The target is a head-tail adaptor protein from Streptosporangiaceae, or possibly one domain of it.

Target sequence: MSAFLPTATVAVLRGETTDEYGDLTDSDTPVRGGVPISLIEREQRVFVAAENRYTIVRYIAGRVRPHADIREQDRLRDEATGSIYLVEAVSRPQSPIGRADVRLVLRRVGT

Starting nanobody, numbered sequentially along its chain like the target: DVQLQASGGGSVQAGGSLRLSCVASQNILTFLVVGWYRQVPGSQRERVALIVFDDILYAGSVEGRFTISRDNAKNSIYLQMNNLKPEDSAVYYCRALRDRNYWGQGTQVTVSS

In silico complex, binder last:
Amino acid sequence: MSAFLPTATVAVLRGETTDEYGDLTDSDTPVRGGVPISLIEREQRVFVAAENRYTIVRYIAGRVRPHADIREQDRLRDEATGSIYLVEAVSRPQSPIGRADVRLVLRRVGT
Amino acid sequence: DVQLQASGGGSVQAGGSLRLSCVASQNILTFLVVGWYRQVPGSQRERVALIVFDDILYAGSVEGRFTISRDNAKNSIYLQMNNLKPEDSAVYYCRALRDRNYWGQGTQVTVSS
């Protein structure tokens, strides 16, 4: 069993295109499809010392193989559900001896 | 309801240094992503440096020259910029992401040769 445990496949949607009337619209033609991804909803409890209380920060953690070429502001469409996730950050952990899986901060958005 | 105030820009000769600051109106530990972007007129904003949880990310063009840091007690994010080059000239914006992206108003950095 590999350390990478995908939970979904996504199509990668990038940029804008021109419709038949000349207006800009988000591209719905994937630059790539069938990309394995781990999508996990996470919570992080953060102590806010100035307010002497905890707050909860929720996000969707994504993980893809290093070769997937996922970029900030890509839209990822879950190929099974149609859910759209916006890529808010891409983290490439340092590894002196190899490529580590890429970590993504995702936000669920409308279709 | 979240405000970011960026400062520390200015004019400097190539090889010089500047330190940018960004003060948030809320605790920076509640944000998933904090960091700095820059924009030259006519171009898209580009990532300069981010803190994503425990990870620090730099644009390749600034790695080794710029250092991002934060001071939780002062609710501030910093960008120490060393060995500045004319191509670093831009408006620098701080970013904080929680439920949505929050942006500072920007601070101009101008590097002359």

All structures and binding effects described here come from computation, and none has been measured.

The first trial makes two mutations in the binder, T30S in CDR1 and L50H in CDR2. T30 rests against target T55, while L50 only grazes target E72. One would expect this variant to bind more tightly than the starting nanobody, and it becomes the working design. S30 now lies against target V46, and H50 meets target A89 and hydrogen-bonds to the backbone of target V90. Elsewhere, binder V33 reaches target A89, binder V52 reaches target S91, and binder R47 forms a salt bridge with target E72, while binder L57 leaves target S91. Histidine can satisfy an exposed backbone group on a strand as leucine cannot, which may explain the gain, though either mutation could be responsible.

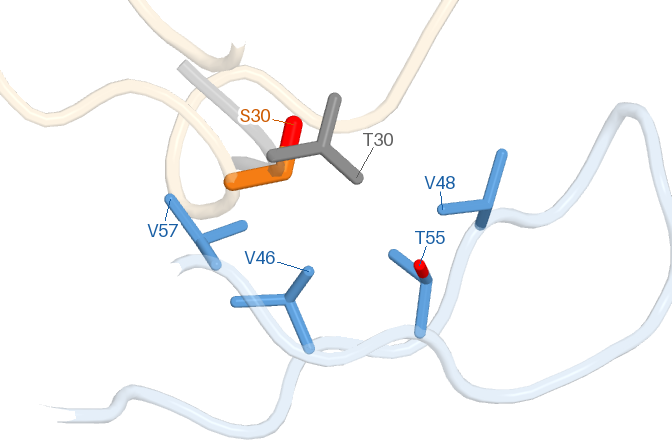
The T30S site near target V46, V48, T55 and V57, with the old side chain gray, the new one orange and target residues blue. These views use one predicted model apiece and draw its polar contacts as dashes; a bond that most other predictions lack is treated as absent in the text.

The second trial pairs Q26L in CDR1 with R98Q in CDR3. Q26 brushes target V48 and E51, and R98 lies against target V57. Should the binder carry both, its affinity is predicted to fall, so the working design stands. L26 finds no lasting partner, whereas Q98 keeps the contact with target V57. The variant gains an apparently unused hydrophobic group and gives up a positive charge, and either could account for the decline.

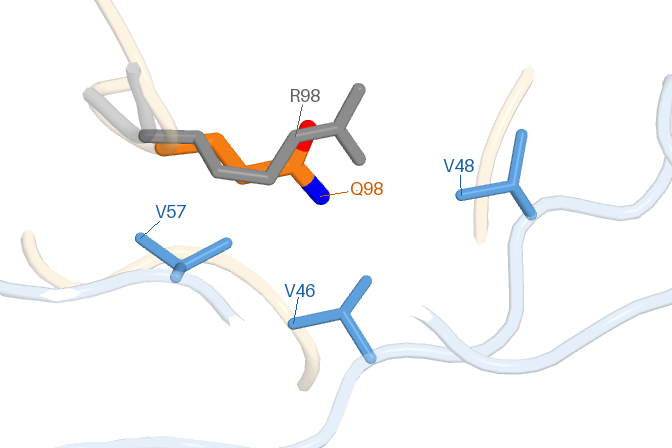
R98Q in close-up, with target V46, V48 and V57.

The third trial combines L32F in CDR1 with F53S in CDR2. L32 sits against target V57 and Y59, and F53 against target Y59 and V105. For this variant, the computed strength of binding shrinks sharply, and the pair is dropped. No reliable arrangement of the complex emerges, so there are no new contacts to read. Both original residues cover the same hydrophobic patch, and enlarging one while stripping the ring from the other plausibly spoils the fit.

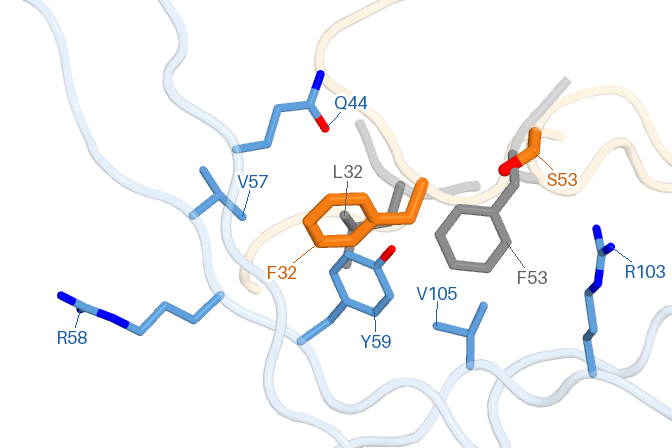
L32F and F53S beside target V57, Y59, R103 and V105.

The fourth trial makes L97N in CDR3, where the leucine leans on target E88. The modeled complex suggests that this greatly loosens binding, and the leucine stays. N97 still touches target E88 and even hydrogen-bonds to it, but binder N101 loses its own bond to that glutamate, and binder V52 parts from target S91. The new bond thus seems only to replace an existing one, at the cost of nonpolar surface. A charged target residue does not necessarily call for a polar neighbor.

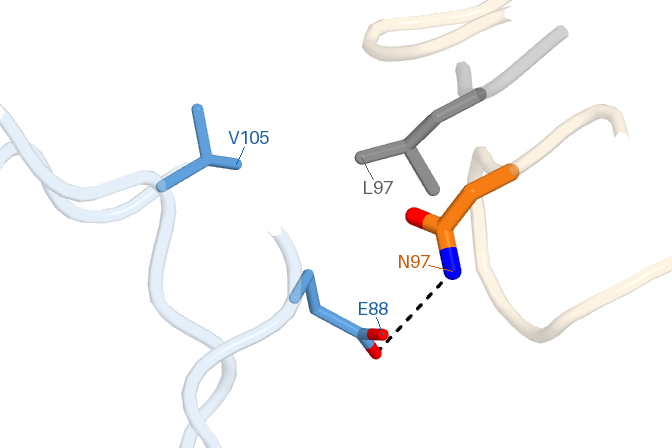
L97N with target E88 and V105.

The fifth trial changes two CDR2 residues, with V52A and D55N. V52 contacts target A89 and S91, while D55 hydrogen-bonds to target S91 and forms a salt bridge with target R103. The variant's predicted grip is tighter than before, and both mutations enter the working design. A52 makes only glancing contact with the same two residues, and N55 keeps the hydrogen bond without the salt bridge. The contacts alone do not explain the gain. A smaller residue may let the loop settle closer, or a neutral amide may be cheaper to remove from water than a carboxylate.

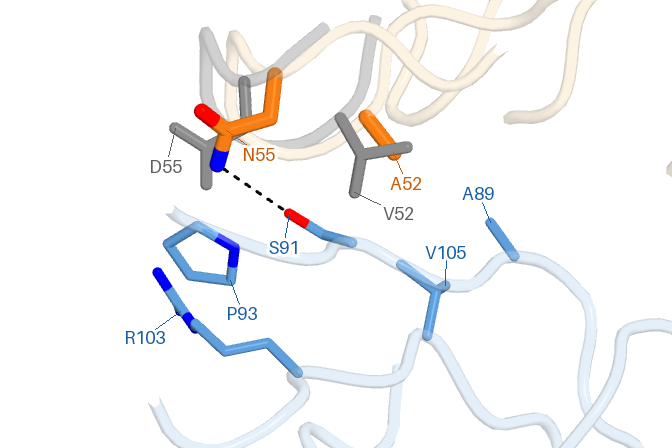
V52A and D55N near target A89, S91, P93 and R103.

The sixth trial makes L32Q alone, replacing the CDR1 leucine that lies against target V57 and Y59. One would expect this variant to bind far more weakly than the working design, and it is set aside. It cannot be placed on the target with any certainty. Here the loss belongs to a single position, and the likely reason is that a polar amide is a poor partner for a valine and the ring of a tyrosine.

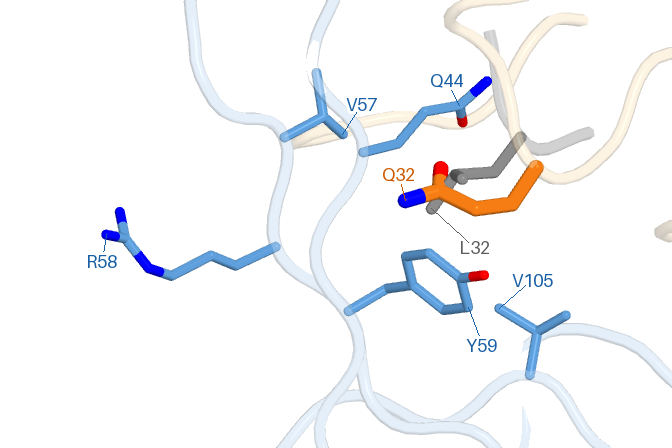
L32Q with target Q44, V57, Y59 and V105.

The seventh trial joins N27L in CDR1 to L57I in CDR2. In the working design, N27 hydrogen-bonds to the backbone of target F47 and A49, and L57 touches target V90. Should the binder carry these mutations, its predicted affinity drops steeply, so neither is kept. The complex has no dependable geometry. A leucine side chain cannot make the asparagine's hydrogen bonds, and isoleucine moves a branch nearer the binder's backbone, so both are reasonable suspects.

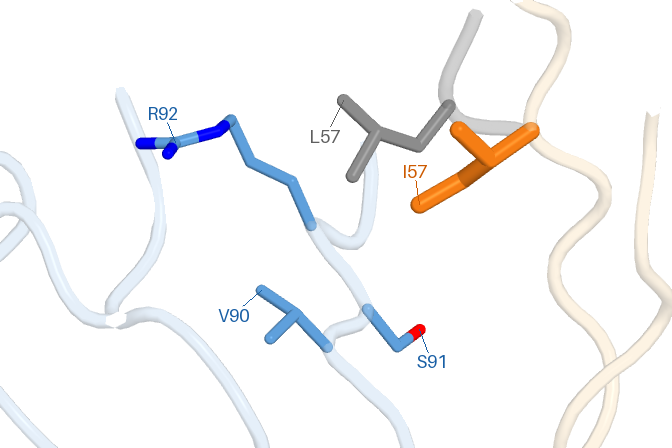
L57I beside target V90, S91 and R92.

The eighth trial makes R100K in CDR3, at an arginine with no persistent partner on the target. For this variant, the computed strength of binding stays about the same, and the working design retains the arginine. K100 is equally detached. Exchanging one long, positive side chain for another probably matters little when neither reaches the interface.

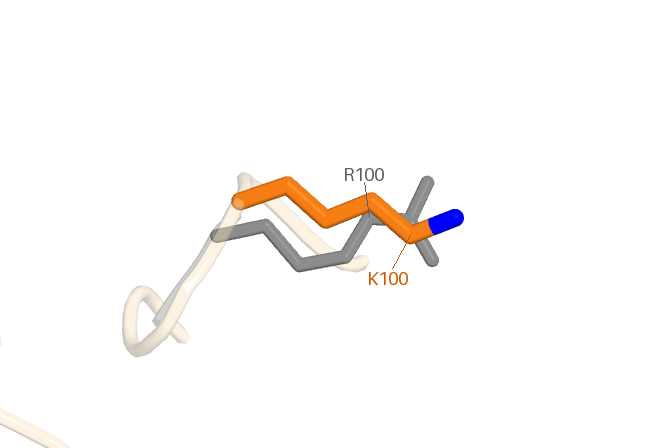
R100K, with no target residue near enough to be drawn.

The ninth trial combines L32T in CDR1 with R98G in CDR3. Both original residues touch target V57, and L32 also touches target Y59. The modeled complex suggests much looser binding, and the working design is unchanged. The variant finds no convincing position on the target. Threonine is shorter and more polar than leucine, while glycine removes a side chain and makes the loop more flexible, so together they may leave target V57 poorly covered.

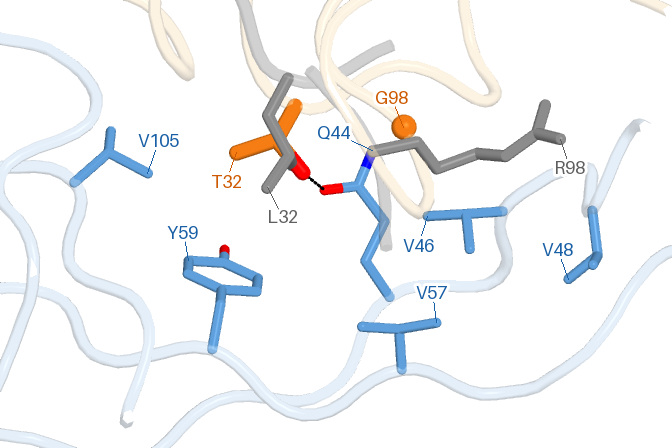
L32T and R98G near target V46, V57, Y59 and V105.

The tenth trial makes L29F in CDR1, where the leucine just skims target V46. The variant's predicted grip is not appreciably tighter or looser than before, and the mutation is not adopted. F29 skims the same valine. The larger ring apparently has no surface to bury itself against at this edge of the site.

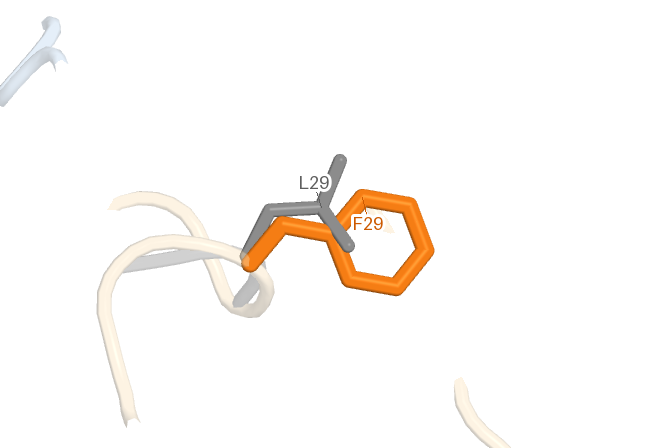
The L29F site, where no target residue lies close enough to appear.

The eleventh trial makes L32P, again replacing the CDR1 leucine against target V57 and Y59. One would expect this variant to bind more tightly, and it becomes the working design. The nanobody shifts on the target, and P32 lies against target Y59 and V105. Binder Q26 gains contact with target V46, binder A52 with target S91, and binder L97 with target V105. In exchange, binder N27 loses its bond to the backbone of target F47, and binder Y37 lets go of target E72. Proline is compact and nonpolar and restricts the backbone, so it may suit the hydrophobic patch while holding CDR1 in a useful shape. The benefit seems to involve the whole repositioned interface.

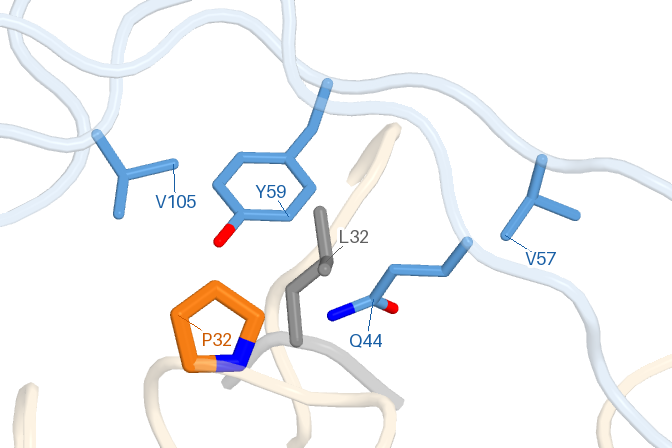
L32P with target Q44, V57, Y59 and V105.

The twelfth trial pairs L57S in CDR2 with R100K in CDR3. Neither original residue has a stable target contact in the working design. Should the binder carry both, its affinity is expected to fall greatly, and they are discarded. The nanobody shifts again, with S57 touching target S91 and K100 still free. Binder N27 meets target V46 and regains the backbone of target F47, but binder Q26 leaves target V46, binder P32 trades target V105 for V57, and binder A52 loses a backbone hydrogen bond to target S91. Since R100K alone was neutral in an earlier design, L57S is the likelier cause. The leucine may support the shape of CDR2 even when it does not touch the target.

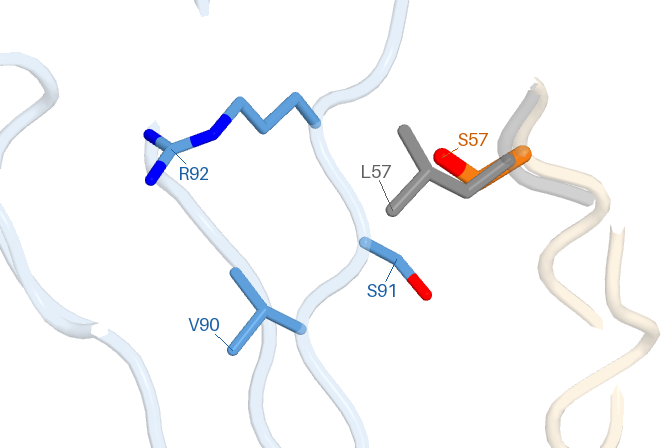
L57S near target V90, S91 and R92, with the old binder laid onto the new pose.

The thirteenth trial makes H50L in CDR2 together with R100K in CDR3. H50 now only lightly contacts target E72 and V90, and R100 remains clear of the target. For this variant, the predicted strength of binding shrinks markedly, and the working design stands. No trustworthy complex is obtained. Suspicion again falls mainly on the mutation accompanying R100K, which fits the gain seen when H50 arrived with S30. Still, the histidine is never tested alone, and its slight contacts do not explain so large a loss.

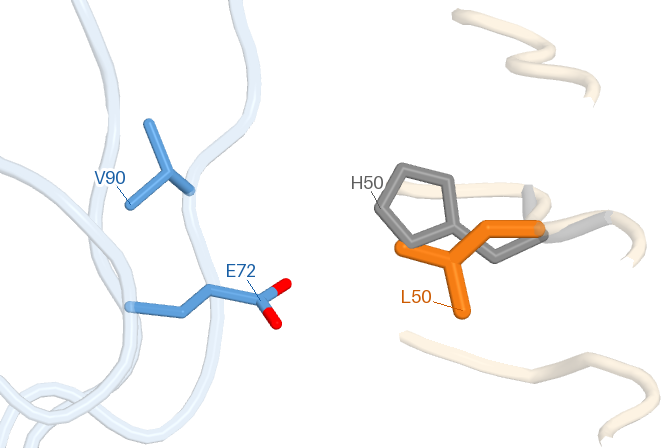
H50L with target E72 and V90, the variant laid onto the earlier design's pose.

The fourteenth trial changes neighbors in CDR1, with P32I and V33Y. P32 contacts target Y59 and V105, and V33 contacts target A89. The modeled complex suggests that binding loosens severely, so both original residues remain. The variant's placement is too uncertain to interpret. Isoleucine keeps position 32 nonpolar but gives up proline's backbone constraint, and tyrosine may be too bulky for the space beside target A89.

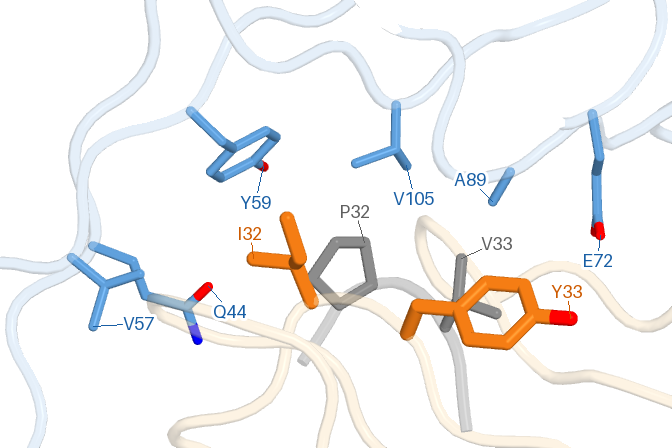
P32I and V33Y among target Y59, E72, A89 and V105.

The fifteenth trial makes N101S in CDR3, where the asparagine hydrogen-bonds to target E88. The variant's computed grip is about as tight as before, and the working design keeps N101. The shorter serine scarcely reaches target E88, but binder R95 gains a salt bridge to it. One polar interaction appears to compensate for the other.

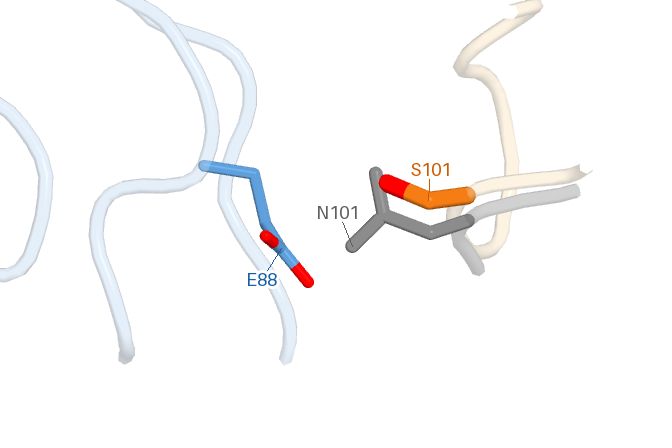
N101S beside target E88.

The sixteenth trial makes L97E and D99M, both in CDR3. L97 rests against target E88 and V105, while D99 lies at the fringe of target R58, Y59 and R107. One would expect this variant to bind much more weakly, and it is not carried forward. It yields no credible binding arrangement. L97E would put a negative charge beside a target glutamate and valine, and D99M removes one from the vicinity of two target arginines. Either could hurt, and the first agrees with the poor showing of polar N97.

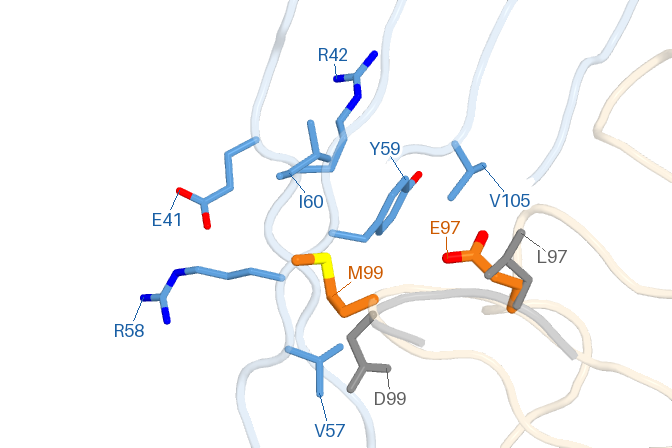
L97E and D99M near target R58, Y59 and V105, the variant laid onto the earlier design's pose.

The seventeenth trial makes Q26P in CDR1, where the glutamine lies against target V46. Should the binder carry this proline, its predicted affinity falls a long way, and Q26 stays. The model cannot settle on a bound position. Proline lacks glutamine's reach and may force an unsuitable bend at the start of the loop. The rigidity that seems helpful at position 32 evidently depends on where it is placed.

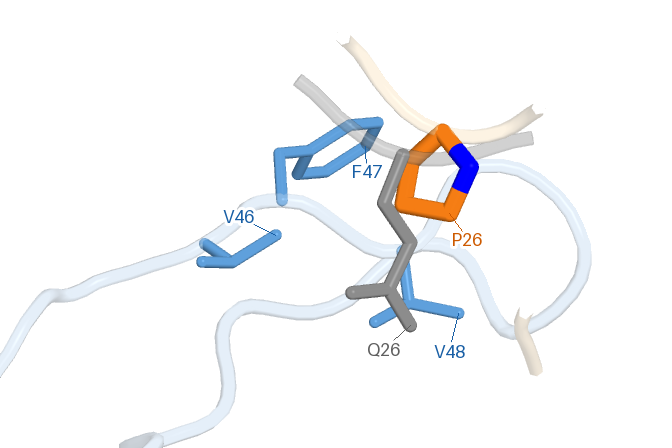
Q26P with target V46, F47 and V48.

The eighteenth trial combines F53W and N55R in CDR2. F53 nestles among target S91, R103, L104 and V105, and N55 hydrogen-bonds to target S91 and touches target P93. For this variant, the computed strength of binding shrinks drastically, and the pair is rejected. No well-defined complex results. Tryptophan may overfill the space that phenylalanine occupies, while arginine would bring a long, positive side chain close to target R103. Their separate effects are unknown.

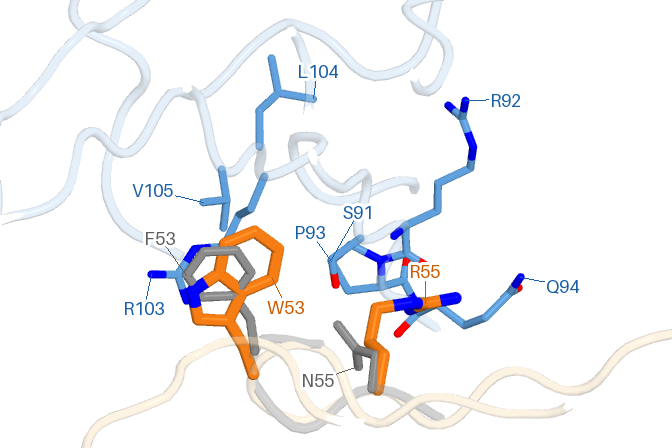
F53W and N55R near target S91, P93, R103 and V105, the variant laid onto the earlier design's pose.

The nineteenth trial makes S30A in CDR1 and N101A in CDR3. S30 lightly touches target Q44 and V46, and N101 hydrogen-bonds to target E88. The modeled complex suggests far looser binding, so the working design is retained. The variant has no reliable placement. Both mutations remove a hydrogen-bonding group, but serine was tolerated at position 101 with little contact, so the lost bond to target E88 is not a sufficient explanation. The cause remains unresolved.

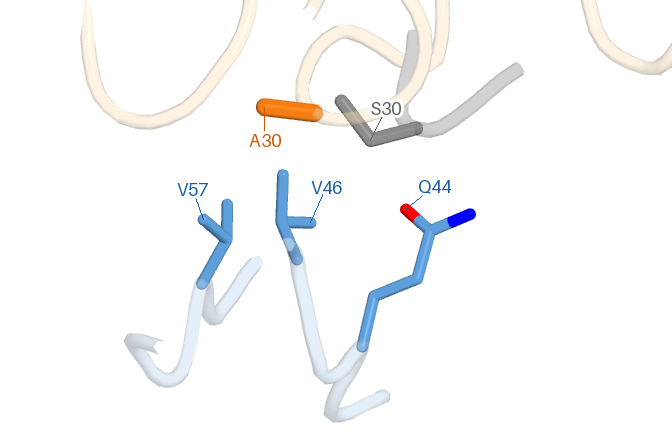
S30A with target Q44, V46 and V57.

The best design overall is the one reached in the eleventh trial, carrying T30S, L32P, L50H, V52A and D55N. It is predicted to bind far more strongly than the starting nanobody, although its modeled interface is only moderately certain.

Final sequence: DVQLQASGGGSVQAGGSLRLSCVASQNILSFPVVGWYRQVPGSQRERVAHIAFDNILYAGSVEGRFTISRDNAKNSIYLQMNNLKPEDSAVYYCRALRDRNYWGQGTQVTVSS

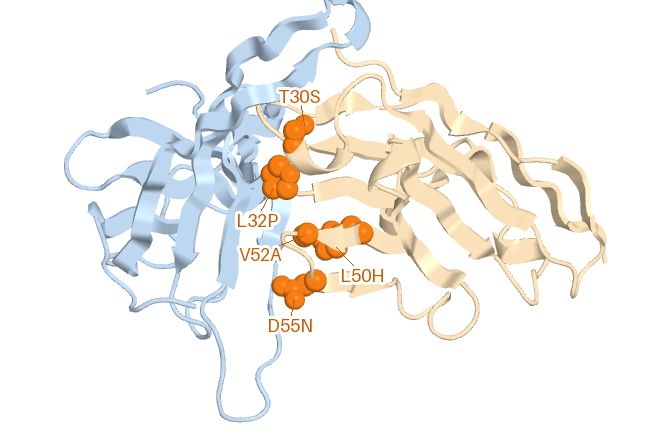
The whole final complex, with the target pale blue, the binder pale orange and the side chains that differ from the start shown as orange spheres.

The predictions favor a binder that covers the target's exposed strands with closely fitted nonpolar side chains. Target V57, Y59 and V105 form the central patch, met by binder P32, F53, L97 and the long side chain of R98. Position 32 does best with proline, accepts leucine and fares badly with glutamine. Position 97 favors leucine over a polar replacement, even beside target E88. Binder V33 against target A89 and binder Q26 against target V46 extend the contact.

Around this patch, the favored design places polar groups with specific partners. The backbone of binder A52 and the neutral amide of binder N55 bond to target S91, and a salt bridge to target R103 proves dispensable in the models. Binder R95 and N101 engage target E88, and framework R47 pairs with target E72. Binder H50 and L57 appear worth keeping despite their sparse contacts, though that evidence comes from paired mutations. Positions 29, 100 and 101 each tolerate a substitution without predicted gain.

The predictions argue against polar residues at positions 32 and 97 and against proline at position 26. Less directly, they discourage added bulk at positions 33 and 53, a negative charge at 97 and a positive one at 55. On this target, a snug fit and a suitable loop shape appear to count for more than an extra hydrogen bond or salt bridge.